# Fitting a nanobody to an F5/8 type C domain

How do you bind a surface that mixes exposed rings, charged side chains and open backbone? The rings invite nonpolar cover, while every polar group pulled out of water needs a new partner. That was the problem posed by a patch of strands and loops on our target, an F5/8 type C domain-containing protein from Gammaproteobacteria.

Here is the target: MIAFVIATTGQSHAGEVSIEAANFRNTGAEQWSVNTTLKHADTGWDHYADNWRIVDENGKVIGERVLQHPHVDEQPFTRSLSVNIPTSITTVFIEAHDKKHGWTSRRLKVDLNMAKDGRLTVRP

And here is the starting nanobody: QLQLVESGGGLVQAGGSMRLSCAASGSFSSGYSGWHRQAPGKQRELVAAILNGEIHYDDSVKGRFTISRDNTKNTVYLQMNSLKVEDTAVYYCARDSYSPYGEDYWGQGTQVTVSS

Modelled complex:
Amino acid sequence: MIAFVIATTGQSHAGEVSIEAANFRNTGAEQWSVNTTLKHADTGWDHYADNWRIVDENGKVIGERVLQHPHVDEQPFTRSLSVNIPTSITTVFIEAHDKKHGWTSRRLKVDLNMAKDGRLTVRP
Amino acid sequence: QLQLVESGGGLVQAGGSMRLSCAASGSFSSGYSGWHRQAPGKQRELVAAILNGEIHYDDSVKGRFTISRDNTKNTVYLQMNSLKVEDTAVYYCARDSYSPYGEDYWGQGTQVTVSS
């Protein structure tokens, strides 16, 4: 009889904001337009994705995008941010926030050196 | 050019009333109209909102504040009654756009200071 071995690894918690994709487009010098696509089971004002941000490797906030309201029916959804990223910074991270779980453990790593013609799409 | 301009802020004694106005120039989405506030050293927080016709208030202002919108003047109001010192903040008008790739619209902010 063949024994079935179930190997379990660490699991992320359901209910946290999921960062589905990010599009970076250079709009001049150090200026970027960033479109971040999020997925979250928003239920209303008591529990919704309310922020996402771009941080450097040290966790210093480069840009912050307040999400003004719940998106109960619009899921996934995309919101943009215009941000200045100094040319000395080549690696950034996208972090997301919801009212119940706070800043989630998963970050989307972005290597700006991978941009082609000033454009980069990143997925987890 | 789309702009939101807040007015009506200033100094008021605790227990007093104040009405904030947010005049929009240009056409904005009718889906969201909101007031947010930011006290020194704190993050910007929701105060009151109209979202798809439904009105919501933060618990700290329920019963004291009223949000309304006059579509003929393209203006959103926040009537603030029974003001408390803890209501002291910069108040920002907020409107959403229909473009998911555009930036949200915020006013420049108007200072409200409630003295005891």

Every structure and binding outcome here was predicted, and none was measured. Residues are numbered sequentially along each chain, without an antibody scheme.

At the start, the binder's L46, A49, L51 and H56 gathered around target W45. Its Y32 touched target W45, Q68 and H69, while CDR3 reached the target's strands.

## 1. D104N

With D104N, predicted affinity was similar to that of the parent, meaning the best design so far. Asparagine traded this CDR3 aspartate's salt bridge for hydrogen bonds to target R65 and the V66 backbone, which may have compensated. The parent stayed.

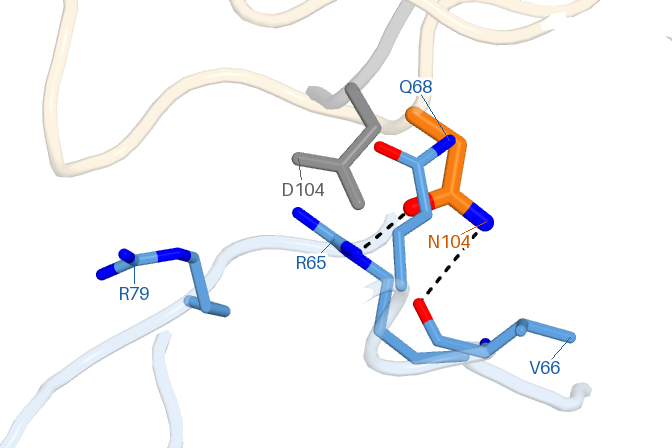
D104N is shown with the old side chain gray, the new one orange, and target R65, V66, Q68 and R79 blue. Each close-up shows one of several predicted models, with close polar atoms joined by dashes; some don't hold up in repeat predictions, and the text doesn't count them.

## 2. D104S

As far as predicted binding went, D104S was neutral. Serine also hydrogen-bonded to target R65, suggesting that an uncharged polar partner sufficed in this setting. The mutation was not kept.

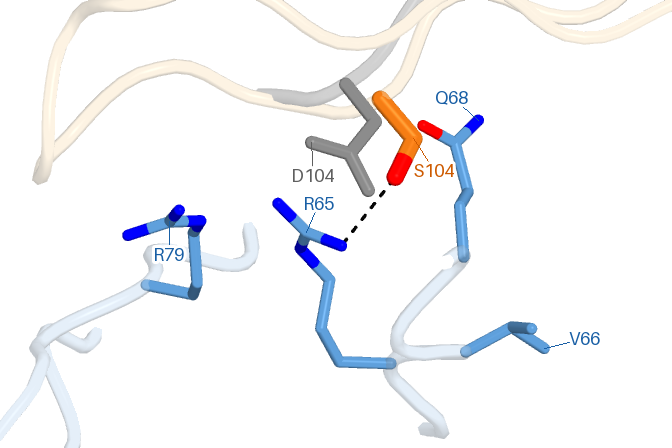
D104S appears beside target R65, V66, Q68 and R79.

## 3. L51V

The L51V variant's modelled grip was far looser than before. In CDR2, leucine had rested against target W45 and H69. Valine may have been too short to span them, but the variant could not be placed reliably, so that remains a guess.

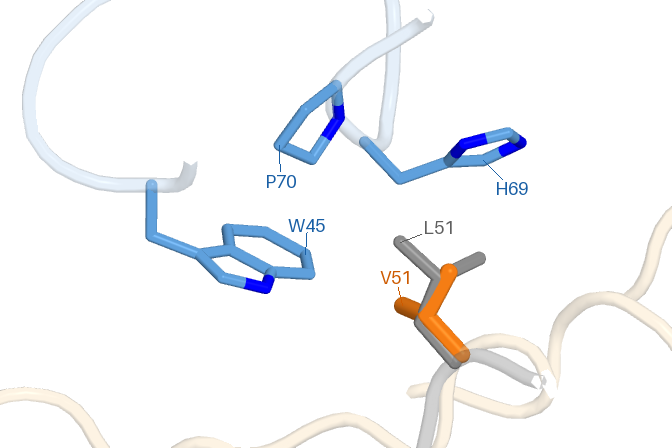
L51V is shown with target W45, H69 and P70.

## 4. H56Y

Introduced into this binder, H56Y was a setback for predicted binding. Both rings lay against target W45 from CDR2, so the contacts did not explain the difference.

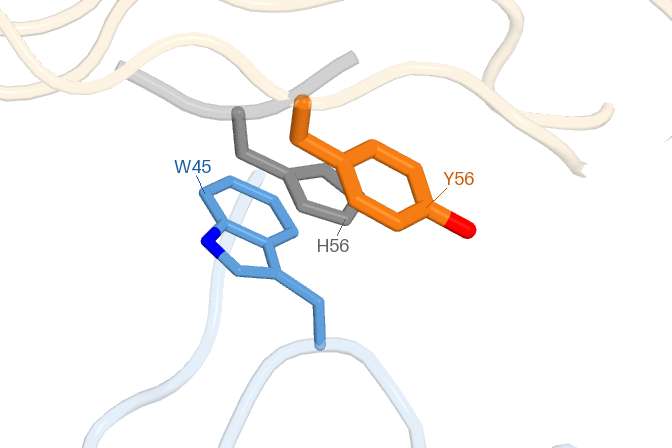
H56Y appears next to target W45.

## 5. A49Y

Modelling suggested that, upon A49Y, the binder lost a great deal of affinity. This CDR2 alanine's methyl group had touched target W45. A tyrosine ring plausibly overcrowded the spot, although no dependable complex emerged to show it.

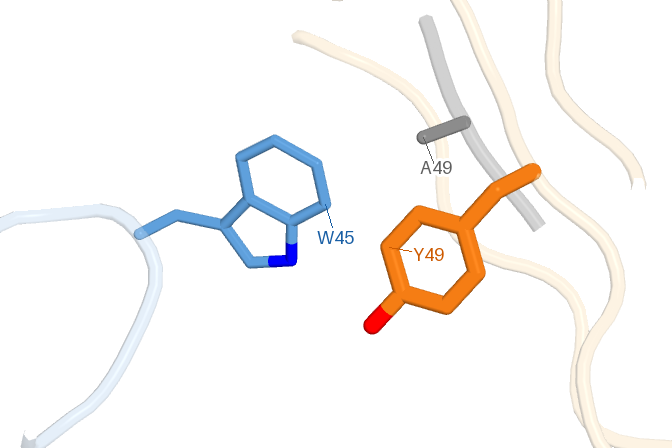
A49Y is shown with target W45.

## 6. D104L

With D104L engineered in, the binder was predicted to be a looser partner. Leucine touched target Q68 but offered R65 no polar partner, unlike aspartate, asparagine or serine, which may explain the loss. Binder Y32 also lost contacts, while new ones formed with target W103 and K99, hinting at a shifted fit.

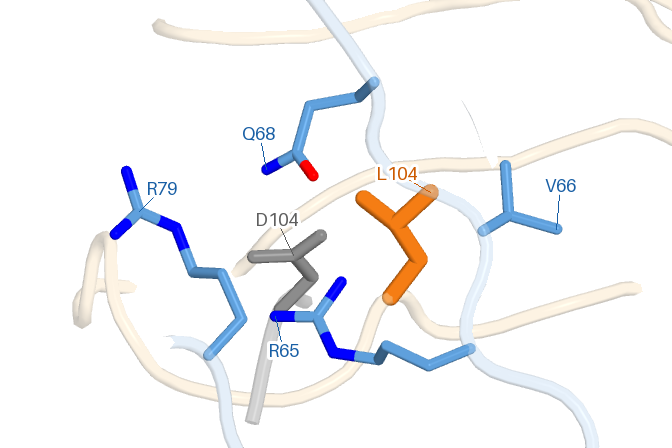
D104L appears with target R65, V66, Q68 and R79.

## 7. Y101A

With Y101A, predicted affinity was higher than the parent's. This CDR3 tyrosine had leaned on target N35 and T78, and its backbone had hydrogen-bonded to target S80. Alanine made no lasting contact, which left the gain unexplained. The variant became the parent.

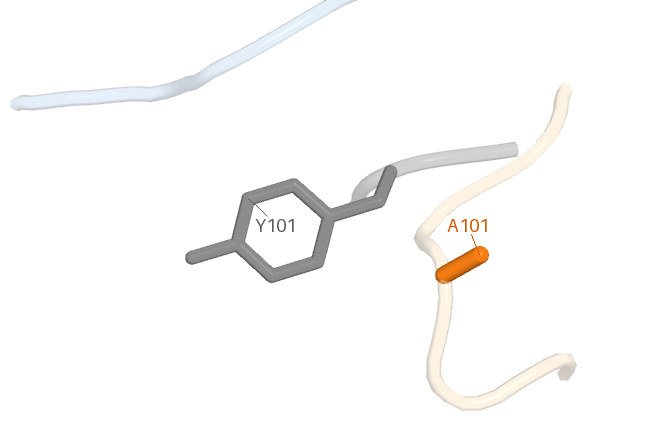
Y101A is shown with the old binder overlaid on the new pose and no target residue near enough to draw.

## 8. L51F

For predicted binding, L51F was detrimental. Phenylalanine still reached target W45 and H69, but the backbone of binder Y105 lost its hydrogen bond to target Q68. Since both a smaller and a larger hydrophobic residue had fared worse, leucine's shape probably mattered.

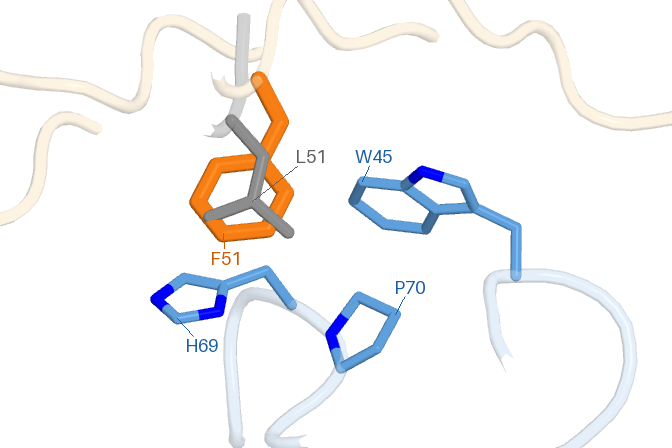
L51F appears beside target W45, H69 and P70.

## 9. Y32S

The Y32S variant's computed grip was tighter than before. In CDR1, serine kept contact with target H69 but gave up tyrosine's contacts with W45 and Q68. Binder H36 and A94 also let go of that glutamine.

Meanwhile, binder D96 exchanged its hydrogen bond to target H69 for a salt bridge with R65, and settled against Q68, bonding to its backbone. Removing the bulky ring apparently let the aspartate find better partners. The new parent carried Y32S/Y101A.

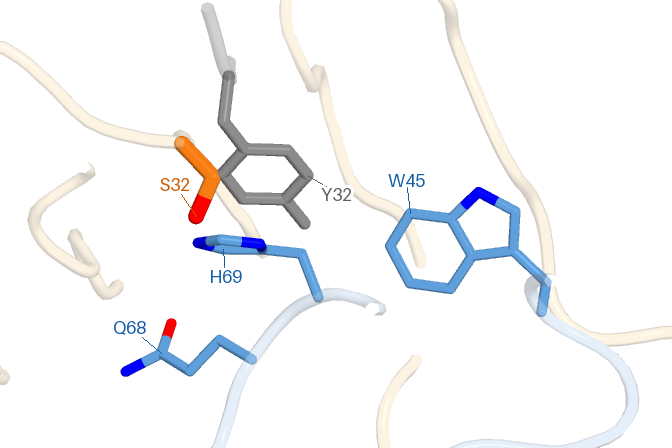
Y32S is shown with target W45, Q68 and H69.

## 10. A49S

In this parent, A49S was a major setback for predicted binding. Where alanine had sat against target W45, serine only grazed it and Q68, and binder L51 lost the tryptophan too. Together with the tyrosine result, this suggested a position that needed to be both small and nonpolar.

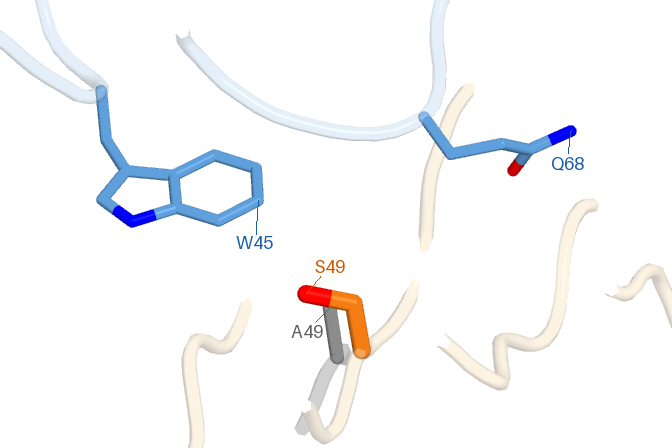
A49S appears with target W45 and Q68.

## 11. S99F

Modelling suggested that the binder lost affinity upon S99F. This CDR3 serine had hydrogen-bonded to target R79 through its backbone. Phenylalanine found no stable contact, and binder S97 lost its own backbone bond to that arginine, so the ring may have disturbed the loop's shape.

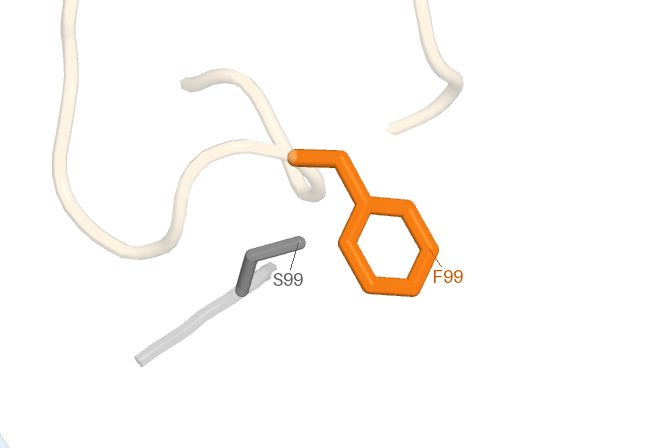
S99F is shown with the old binder superimposed on the new pose and no target residue within drawing range.

## 12. G102H

Carrying G102H, the binder was expected to be a looser partner. Histidine retained backbone bonds to target R65 and S80 and added contact with R79. However, binder L51 left target W45, and binder D96 lost its bond to the target Q68 backbone. Making room for a side chain in this part of CDR3 may have displaced them.

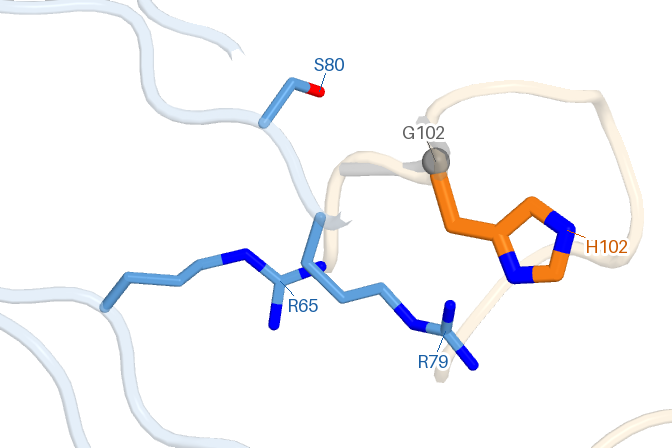
G102H appears beside target R65, R79 and S80.

## 13. D104S

With D104S, predicted affinity was lower than the parent's. In trial 2, serine had replaced the salt bridge with a hydrogen bond to target R65. Here it bonded to target Q68 instead, and binder D96 and S97 lost contacts. Position 104 thus seemed to tolerate change only while it still engaged the arginine.

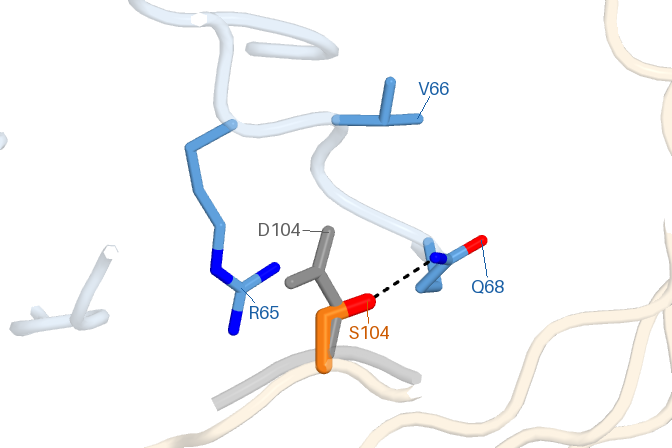
D104S is shown with target R65, V66 and Q68.

## 14. D96S

As far as modelled binding went, D96S was strongly detrimental. Serine stayed against target Q68 but lost this CDR3 aspartate's salt bridge to R65 and its contact with H69. Binder A101 and G102 lost backbone bonds as well, suggesting that the carboxylate had helped anchor the whole loop.

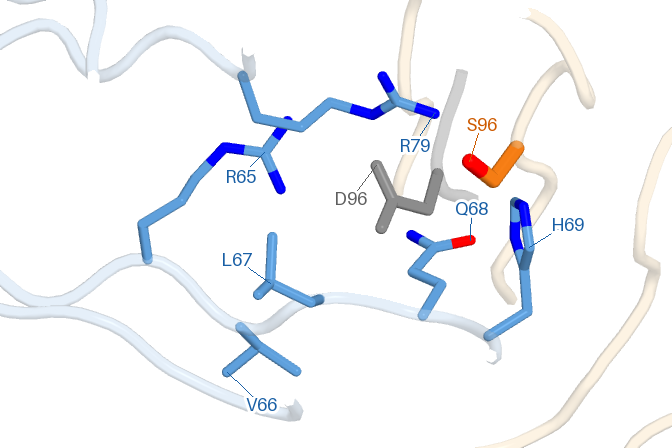
D96S appears among target R65, Q68, H69 and R79.

## 15. R95T

The R95T variant's predicted grip was looser than before. At the base of CDR3, arginine had only brushed target Q68. Threonine bonded to it through its backbone, but binder A49 lost contact with target W45. The arginine may have supported the binder's own shape, though the contacts could not establish that.

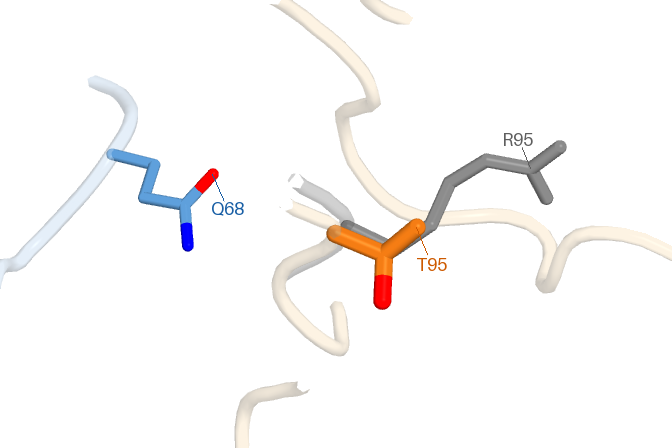
R95T is shown beside target Q68.

## 16. A101Y

Introduced into this parent, A101Y was an improvement for predicted binding. By now, alanine's backbone was hydrogen-bonded to target T78 and S80. Tyrosine kept those bonds and laid its ring against target N35 and T78, although binder G102 lost a bond to target S80. The loop's altered seating after Y32S may explain why a ring once worth removing was now worth restoring. The mutation was kept.

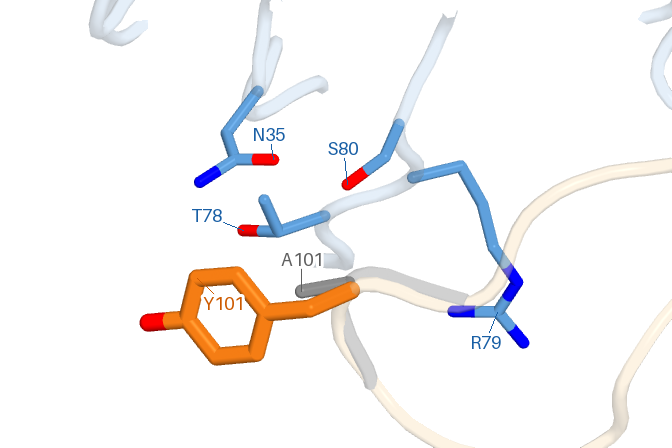
A101Y appears with target N35, T78, R79 and S80.

## The resulting design

The best design came from trial 16: QLQLVESGGGLVQAGGSMRLSCAASGSFSSGSSGWHRQAPGKQRELVAAILNGEIHYDDSVKGRFTISRDNTKNTVYLQMNSLKVEDTAVYYCARDSYSPYGEDYWGQGTQVTVSS

Because position 101 had returned to tyrosine, it differed from the start only by Y32S. That mutation alone gave far better predicted binding, with a confidently modelled interface.

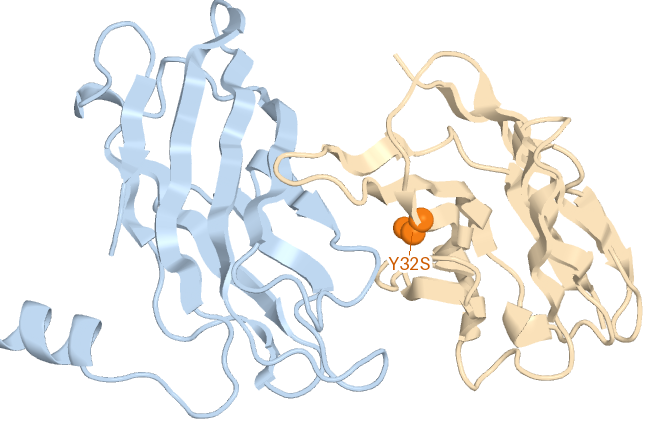
The whole final complex shows the target in pale blue, the binder in pale orange and the Y32S side chain as orange spheres.

## What this target wants

Around target W45, the predictions favored close packing by a small, nonpolar binder A49, leucine at 51 and histidine at 56. Binder L46 joined them, and binder W106 covered target V66 and Q68, but neither was varied.

At target R65, they favored the carboxylates of binder D96 and D104, together with a small serine at 32 beside target H69. Along target T78 to S82, they favored a CDR3 held largely by backbone hydrogen bonds, with glycine at 102 and, once S32 was present, tyrosine at 101.

In the binder, they argued against bulk or polarity at 49, resizing 51, tyrosine at 56, rings at 99 or 102, threonine for R95, and removing either acid from the final arrangement. Positions 101 and 104 added a caution: a mutation's predicted effect could change with the parent that carried it.